# A nanobody against a helical patch of the CI repressor

Small side chains give a binder little to grip. The site considered here, on the CI repressor from Acetobacteraceae, mixes glycine, alanine and serine with larger hydrophobic and charged residues along helices and their adjoining loops. A binder must cover this uneven surface while compensating for the water it strips from polar groups.

Target sequence: MEPSELRKRVGGCKKLAEGIGLRSHSAVLKWKRIPDKHIVAIESAFGIPREELRPDLYERKSEAA

Starting nanobody (VHH, 120 residues): QVQLQESGGGLVQAGGSLRLSCAASGSGSKFISWGWYRQAPGKQRELVAAIYLFGTTSYANSVKGRFTISRDNAANTVYLQMNSLKPEDTAVYYCNVGELQDDGSVKDYWGQGTQVTVSS

Co-folded model of the target and the binder:
Amino acid sequence: MEPSELRKRVGGCKKLAEGIGLRSHSAVLKWKRIPDKHIVAIESAFGIPREELRPDLYERKSEAA
Amino acid sequence: QVQLQESGGGLVQAGGSLRLSCAASGSGSKFISWGWYRQAPGKQRELVAAIYLFGTTSYANSVKGRFTISRDNAANTVYLQMNSLKPEDTAVYYCNVGELQDDGSVKDYWGQGTQVTVSS
């Protein structure tokens, strides 16, 4: 998933930053890809499976939602 | 120091309904996820339902249309409404809460579990 698609899905960069504990939403706008260190918090805060966020890291986890 | 207290389990006939509650107590900080998991004897614990920080929900396919998760932020309580219960829903149900840490990690808290038994 591209960072721009993630921002649309969660309702903008401000909500994304709030959900993962970033003080500045401008850092989110600089992402070239979704950072590994934020995957768990994004999944937990927004309910987006980690396999969808970074399929290059989690392609084998295909269990029921 | 978060503590979770589940309630609402019990014995019910197939087709019946139960409502589970989970109250969080102690000094909490930033909770970002709330969920119910279940574990039947000899099986792995599985996700049943989750509700997330901005109100999005997720359900196991086996419970979609029958179970509804909701929460009351003022009471720090999450609920699972279970309708049209089947014997296959028999399990210990566990409350889970995810707390966002200052370093960006998530700490999971678990309740002790409440037994749900569905007879036919």

All structures and binding outcomes here are predictions, with no experimental measurements behind them. Residues are numbered sequentially along each chain, without an antibody numbering scheme.

In the starting model, the binder's CDR1 loop hydrogen-bonded through K30 to the backbone of target E18 and rested I32 against target S44 and A45. In CDR2, Y52 covered target A45, F46 and G47, L53 shared a backbone hydrogen bond with target A45, and F54 met target K15, E18 and F46. CDR3 placed L100 on target I20 and V106 on target V40, A41 and S44. Each step was made from, and compared with, the best design so far, called the baseline.

## CDR1 beside target S44

Step 1 introduced S33D in CDR1, and predicted affinity was lower. The serine had only grazed target S44, and the aspartate variant could not be placed on the target with confidence. Bringing a charge out of water at this spot may have been costly.

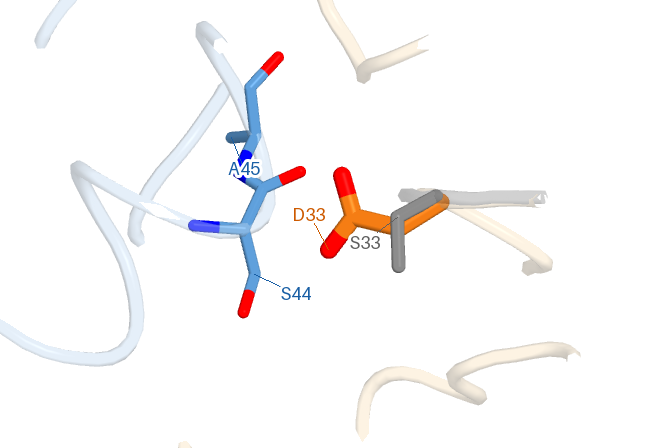
S33D overlaid on the baseline pose, with the old side chain in gray, the new one in orange, and target S44 and A45 in blue. Throughout, dashed lines are the polar contacts of just the one model drawn; the description keeps to bonds found in a majority of the models.

Step 2 introduced S33N, and the variant was predicted to bind better. Asparagine lay against target S44 and hydrogen-bonded to its backbone. A neutral amide reaches farther than serine and, unlike aspartate, can donate a hydrogen bond, which plausibly explains the order of the three residues. N33 entered the baseline.

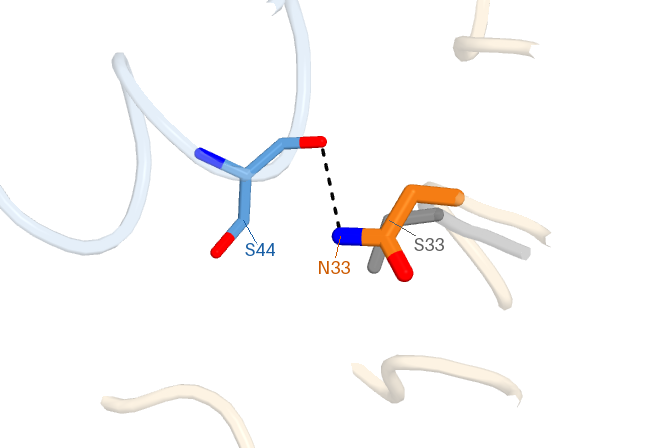
S33N beside target S44.

## The CDR2 and CDR3 surfaces

Step 3 combined Y52V and L53I in CDR2 with G104Q in CDR3; predicted affinity was far lower. No reliable pose remained. Valine probably could not cover target A45 to G47 as the tyrosine ring had, and branched isoleucine may have disturbed the backbone bond to target A45, but the three effects could not be separated. The baseline stood.

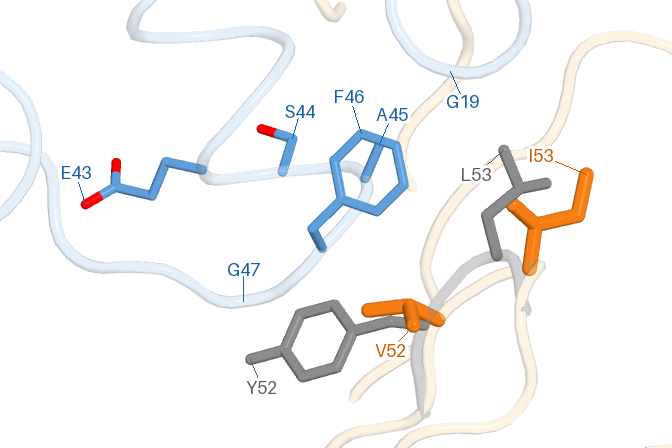
Y52V and L53I overlaid on the baseline pose, near target G19 and E43 to G47.

With G104F alone, the design in step 4 was predicted to bind more tightly. Glycine had only brushed target A41, whereas phenylalanine reached target L22 and H38, probably burying additional surface. Binder L53 also gained contact with target G19, while binder F54 lost contact with target E18. F104 was carried forward.

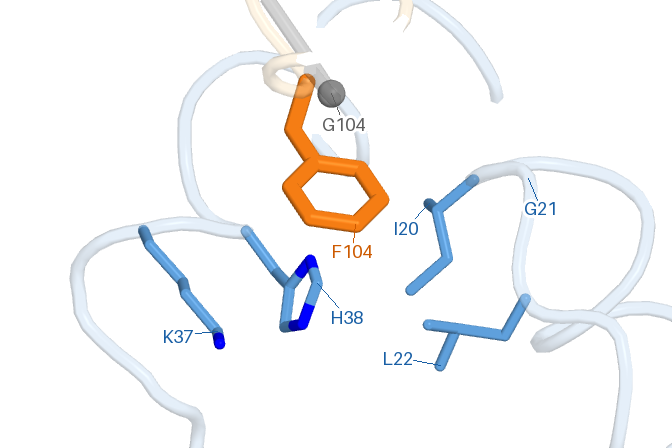
G104F among target I20, G21, L22, K37 and H38.

Step 5, Y52F, left predicted affinity about the same. The ring still covered target A45, F46 and G47, although it lost the contact with target S44 that tyrosine made in this baseline, and binder F54 regained target E18. The hydroxyl therefore seemed to contribute little. The baseline kept Y52.

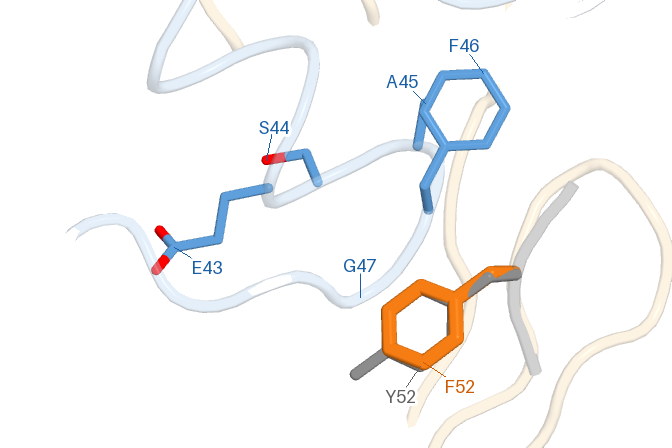
Y52F alongside target E43 to G47.

Step 6 made I32L in CDR1 with Y52W, T56N and S58R in CDR2, and predicted affinity was higher. L32 added target A41 to its contacts with S44 and A45. W52 covered the same stretch as tyrosine and hydrogen-bonded to the backbone of target E43. N56 bonded to the backbone of target F46, which threonine had scarcely reached, while position 58 still made no lasting contact.

Elsewhere, binder F54 gained target G19, and N33 lost its side-chain bond to target S44. The indole and amide may suit carbonyls left exposed at the end of the target helix, although no single mutation could be credited. All four joined the baseline.

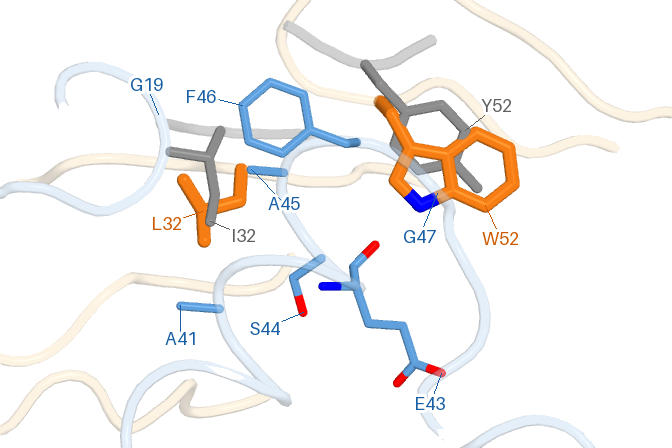
Y52W and I32L with target G19, A41 and E43 to G47.

## Around the target segment from V10 to L22

In step 7, K30P in CDR1 and D108Q in CDR3 gave a design predicted to bind worse. Lysine had bonded to the backbone of target E18 and touched G19; proline, which has no hydrogen-bond donor, did neither. Q108 only skimmed target S44. Binder N33 and W52 gained bonds to the S44 backbone, so the lost lysine contacts seemed the likelier cause. The pair was set aside.

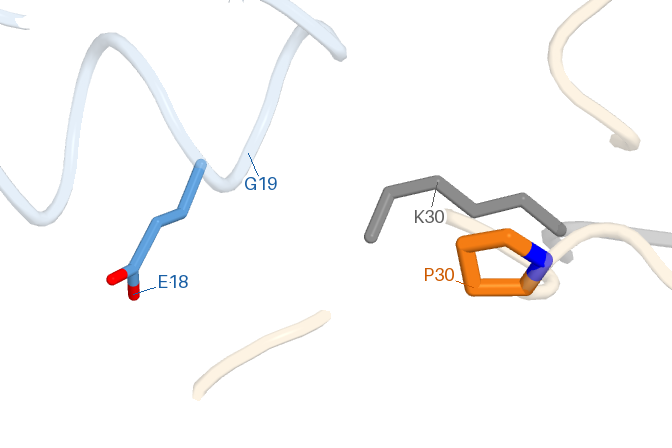
K30P near target E18 and G19.

Step 8 paired F54Q in CDR2 with D108Q, and this design was predicted to bind more tightly. Phenylalanine had lain against target K15, G19 and F46. Of these, glutamine kept only F46, but it added a hydrogen bond to the backbone of target V10. Q108 again grazed target S44, where aspartate had made no stable contact. The new bond was a plausible source of the gain, though this step did not isolate it. Both mutations were kept.

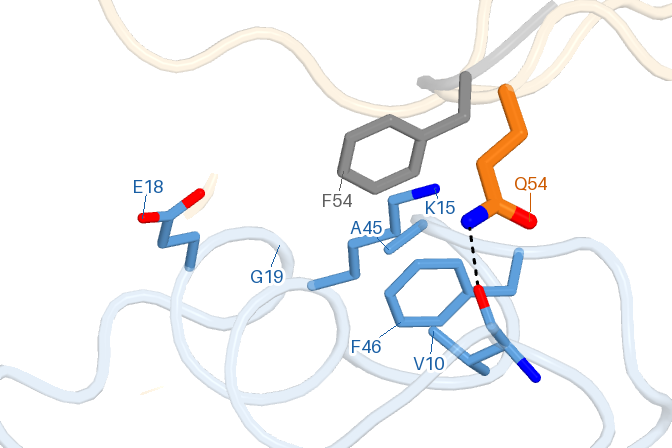
F54Q with target V10, K15, E18, G19, A45 and F46.

After K30L, L100V and F104L in step 9, predicted affinity was far lower, and the baseline was retained. The variant had no dependable pose. K30 had only lightly touched target E18 in this baseline, while L100 met target I20 and F104 met target L22 and H38. Shrinking both CDR3 side chains may have left that patch poorly covered, with a possible further cost from losing the lysine.

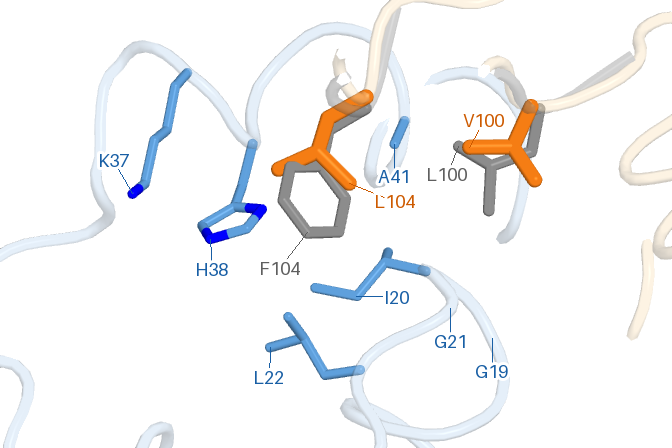
F104L and L100V near target I20, L22, H38 and their neighbors.

## The interface rim and binder position 54

Step 10 placed G28D and F31I in CDR1, and predicted affinity was essentially unchanged. Neither position engaged the target steadily before or after. Binder N33 and W52 gained side-chain bonds to the backbone of target S44, while N33 lost its main-chain bond to that residue, apparently with little net effect. Neither mutation was adopted here.

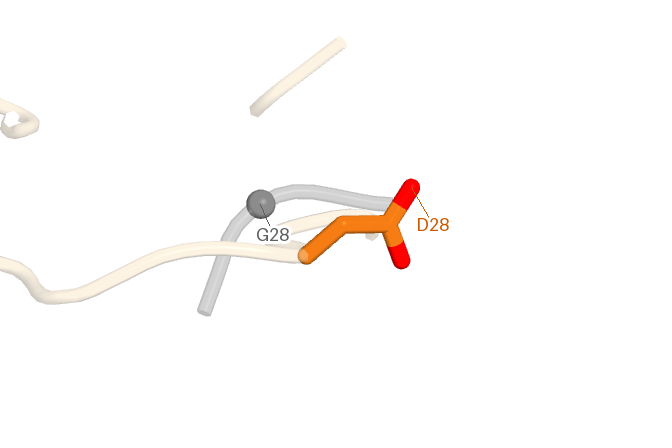
G28D, with no target residue near enough to be drawn.

The Q54I variant of step 11 was predicted to bind more weakly. Isoleucine preserved contact with target F46 but could not hydrogen-bond to target V10. Binder K30 gained contact with target G19, and N33 lost its main-chain bond to target S44. This single mutation supported the inference that position 54 benefits from a polar tip, and Q54 stayed.

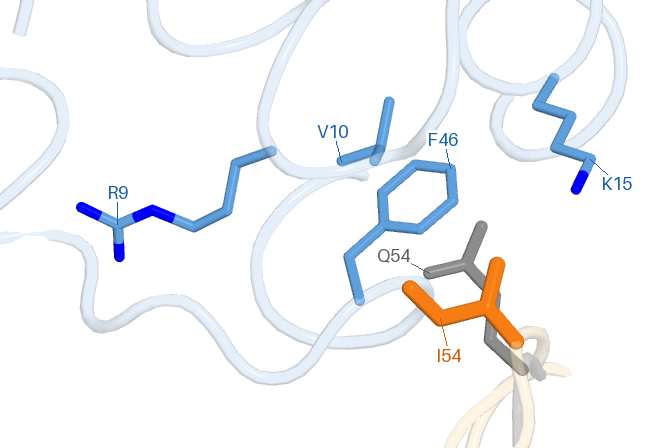
Q54I among target R9, V10, K15 and F46.

Step 12 brought together F31I and W34M in CDR1 and D102P in CDR3, and predicted affinity was higher. None of these positions held a steady target contact in either design, so the contacts did not explain the result. An effect on loop shape or flexibility was possible but untested. All three passed into the baseline.

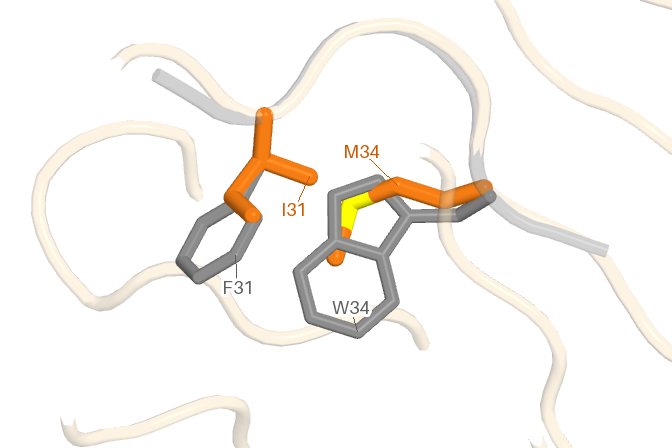
F31I and W34M, with no target residue near enough to be drawn.

## Contacts along the target helix from H38 to F46

With W52I, Q54L and F104P, the step 13 design was predicted to bind far worse, and it was dropped. Its placement on the target was uncertain. The mutations removed the ring over target S44 to G47, the amide bonded to target V10, and the ring against target L22 and H38. Any of these losses could have contributed.

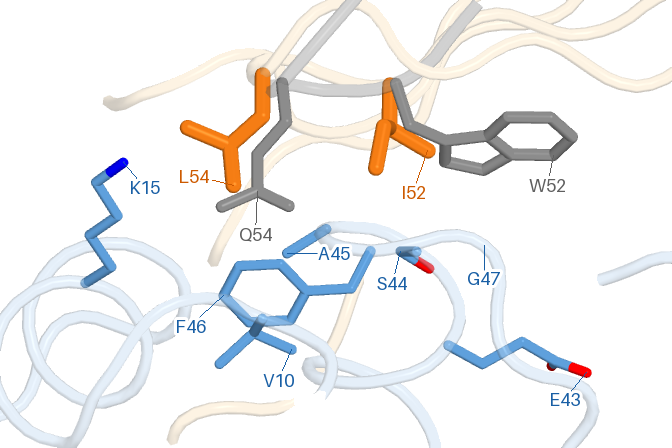
W52I and Q54L with target V10, K15 and E43 to G47.

Step 14 combined N33D, N56Y, L100F and F104Y, and predicted affinity was far lower. No trustworthy pose emerged. The amides beside target S44 and F46 were both replaced, and the residues facing target I20, L22 and H38 grew bulkier. Aspartate at position 33 had already fared poorly in step 1, but crowding elsewhere may also have mattered. The baseline was unchanged.

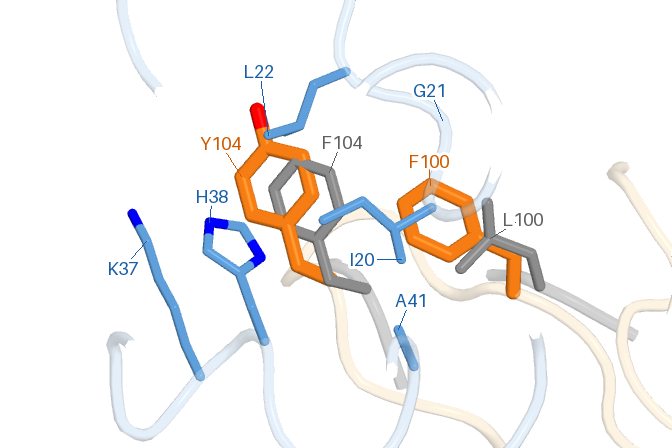
F104Y and L100F with target I20 to L22, K37, H38 and A41.

In step 15, N33L alone gave a design predicted to bind far more weakly. Leucine retained both the contact and the main-chain hydrogen bond with target S44, while binder K30 lost its bond to target E18. The local contacts thus did not account for so large a drop. A nonpolar side chain may sit poorly here or shift CDR1, and N33 was retained.

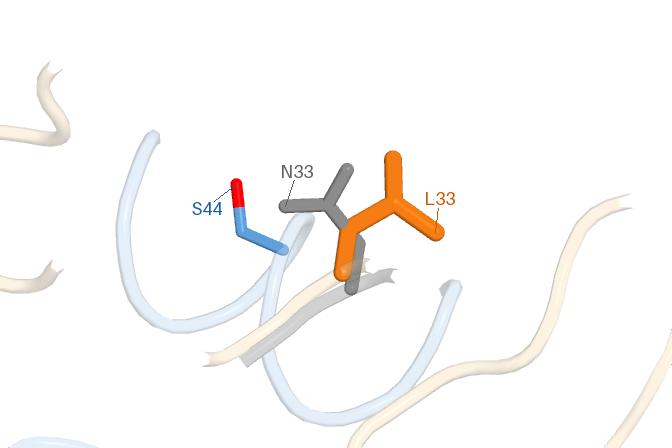
N33L beside target S44.

Step 16 made K30S, L32M and N33L in CDR1, and predicted affinity was again far lower. The model could not settle on a pose. N33L had been enough for a large loss by itself, so the cost of changing K30, bonded to target E18, or L32, against target S44 and A45, remained unknown. None of the three was kept.

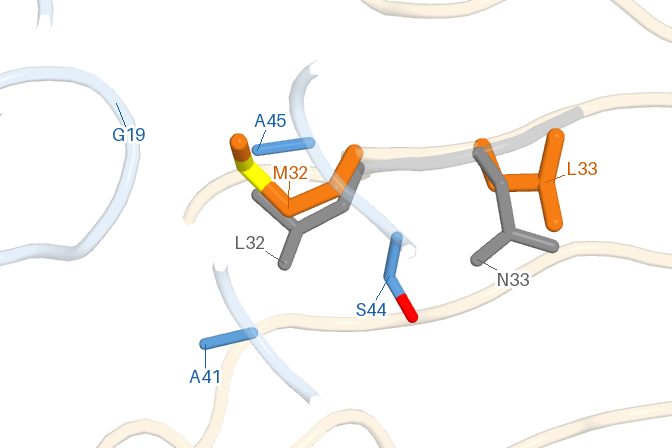
L32M and N33L overlaid on the baseline pose, near target G19, A41, S44 and A45.

## The interface as a whole

The best design was the baseline established in step 12, carrying F31I, I32L, S33N, W34M, Y52W, F54Q, T56N, S58R, D102P, G104F and D108Q. It was predicted to bind far better than the starting nanobody, and its interface was modelled with confidence.

Final sequence: QVQLQESGGGLVQAGGSLRLSCAASGSGSKILNMGWYRQAPGKQRELVAAIWLQGNTRYANSVKGRFTISRDNAANTVYLQMNSLKPEDTAVYYCNVGELQPDFSVKQYWGQGTQVTVSS

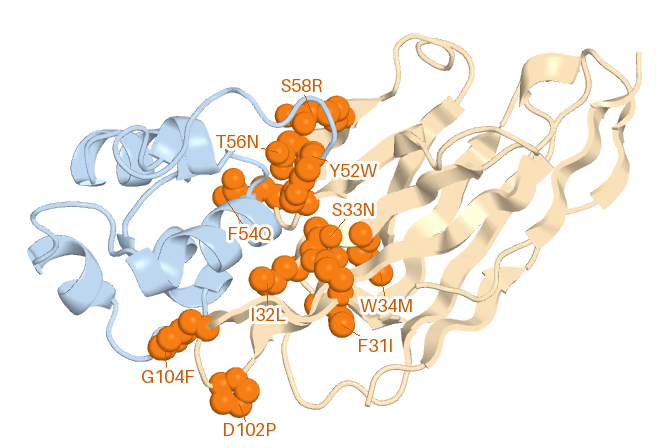
The final complex, with the target in pale blue, the binder in pale orange and side chains that differ from the start as orange spheres.

The predictions favored a binder that combined broad nonpolar contact with hydrogen bonds to the target backbone. For packing, they favored an aromatic ring at binder position 52 over target S44 to G47, and phenylalanine at 104 against target L22 and H38. Aliphatic L32, L53, L100 and V106 completed that surface, although none was varied alone.

For polar contact, they favored neutral amides: N33 beside target S44, Q54 bonded to the backbone of target V10 and, less certainly, N56 bonded to that of target F46. The lysine at 30 reached the backbone of target E18, and the main chains of N33 and L53 paired with target S44 and A45.

The predictions disfavored aspartate or leucine at 33 and a hydrophobic replacement for Q54. Designs that removed the ring at 52 or 104, resized L100 or replaced K30 were also predicted to bind worse, but those mutations always came with others, so they are less firmly established as changes to avoid.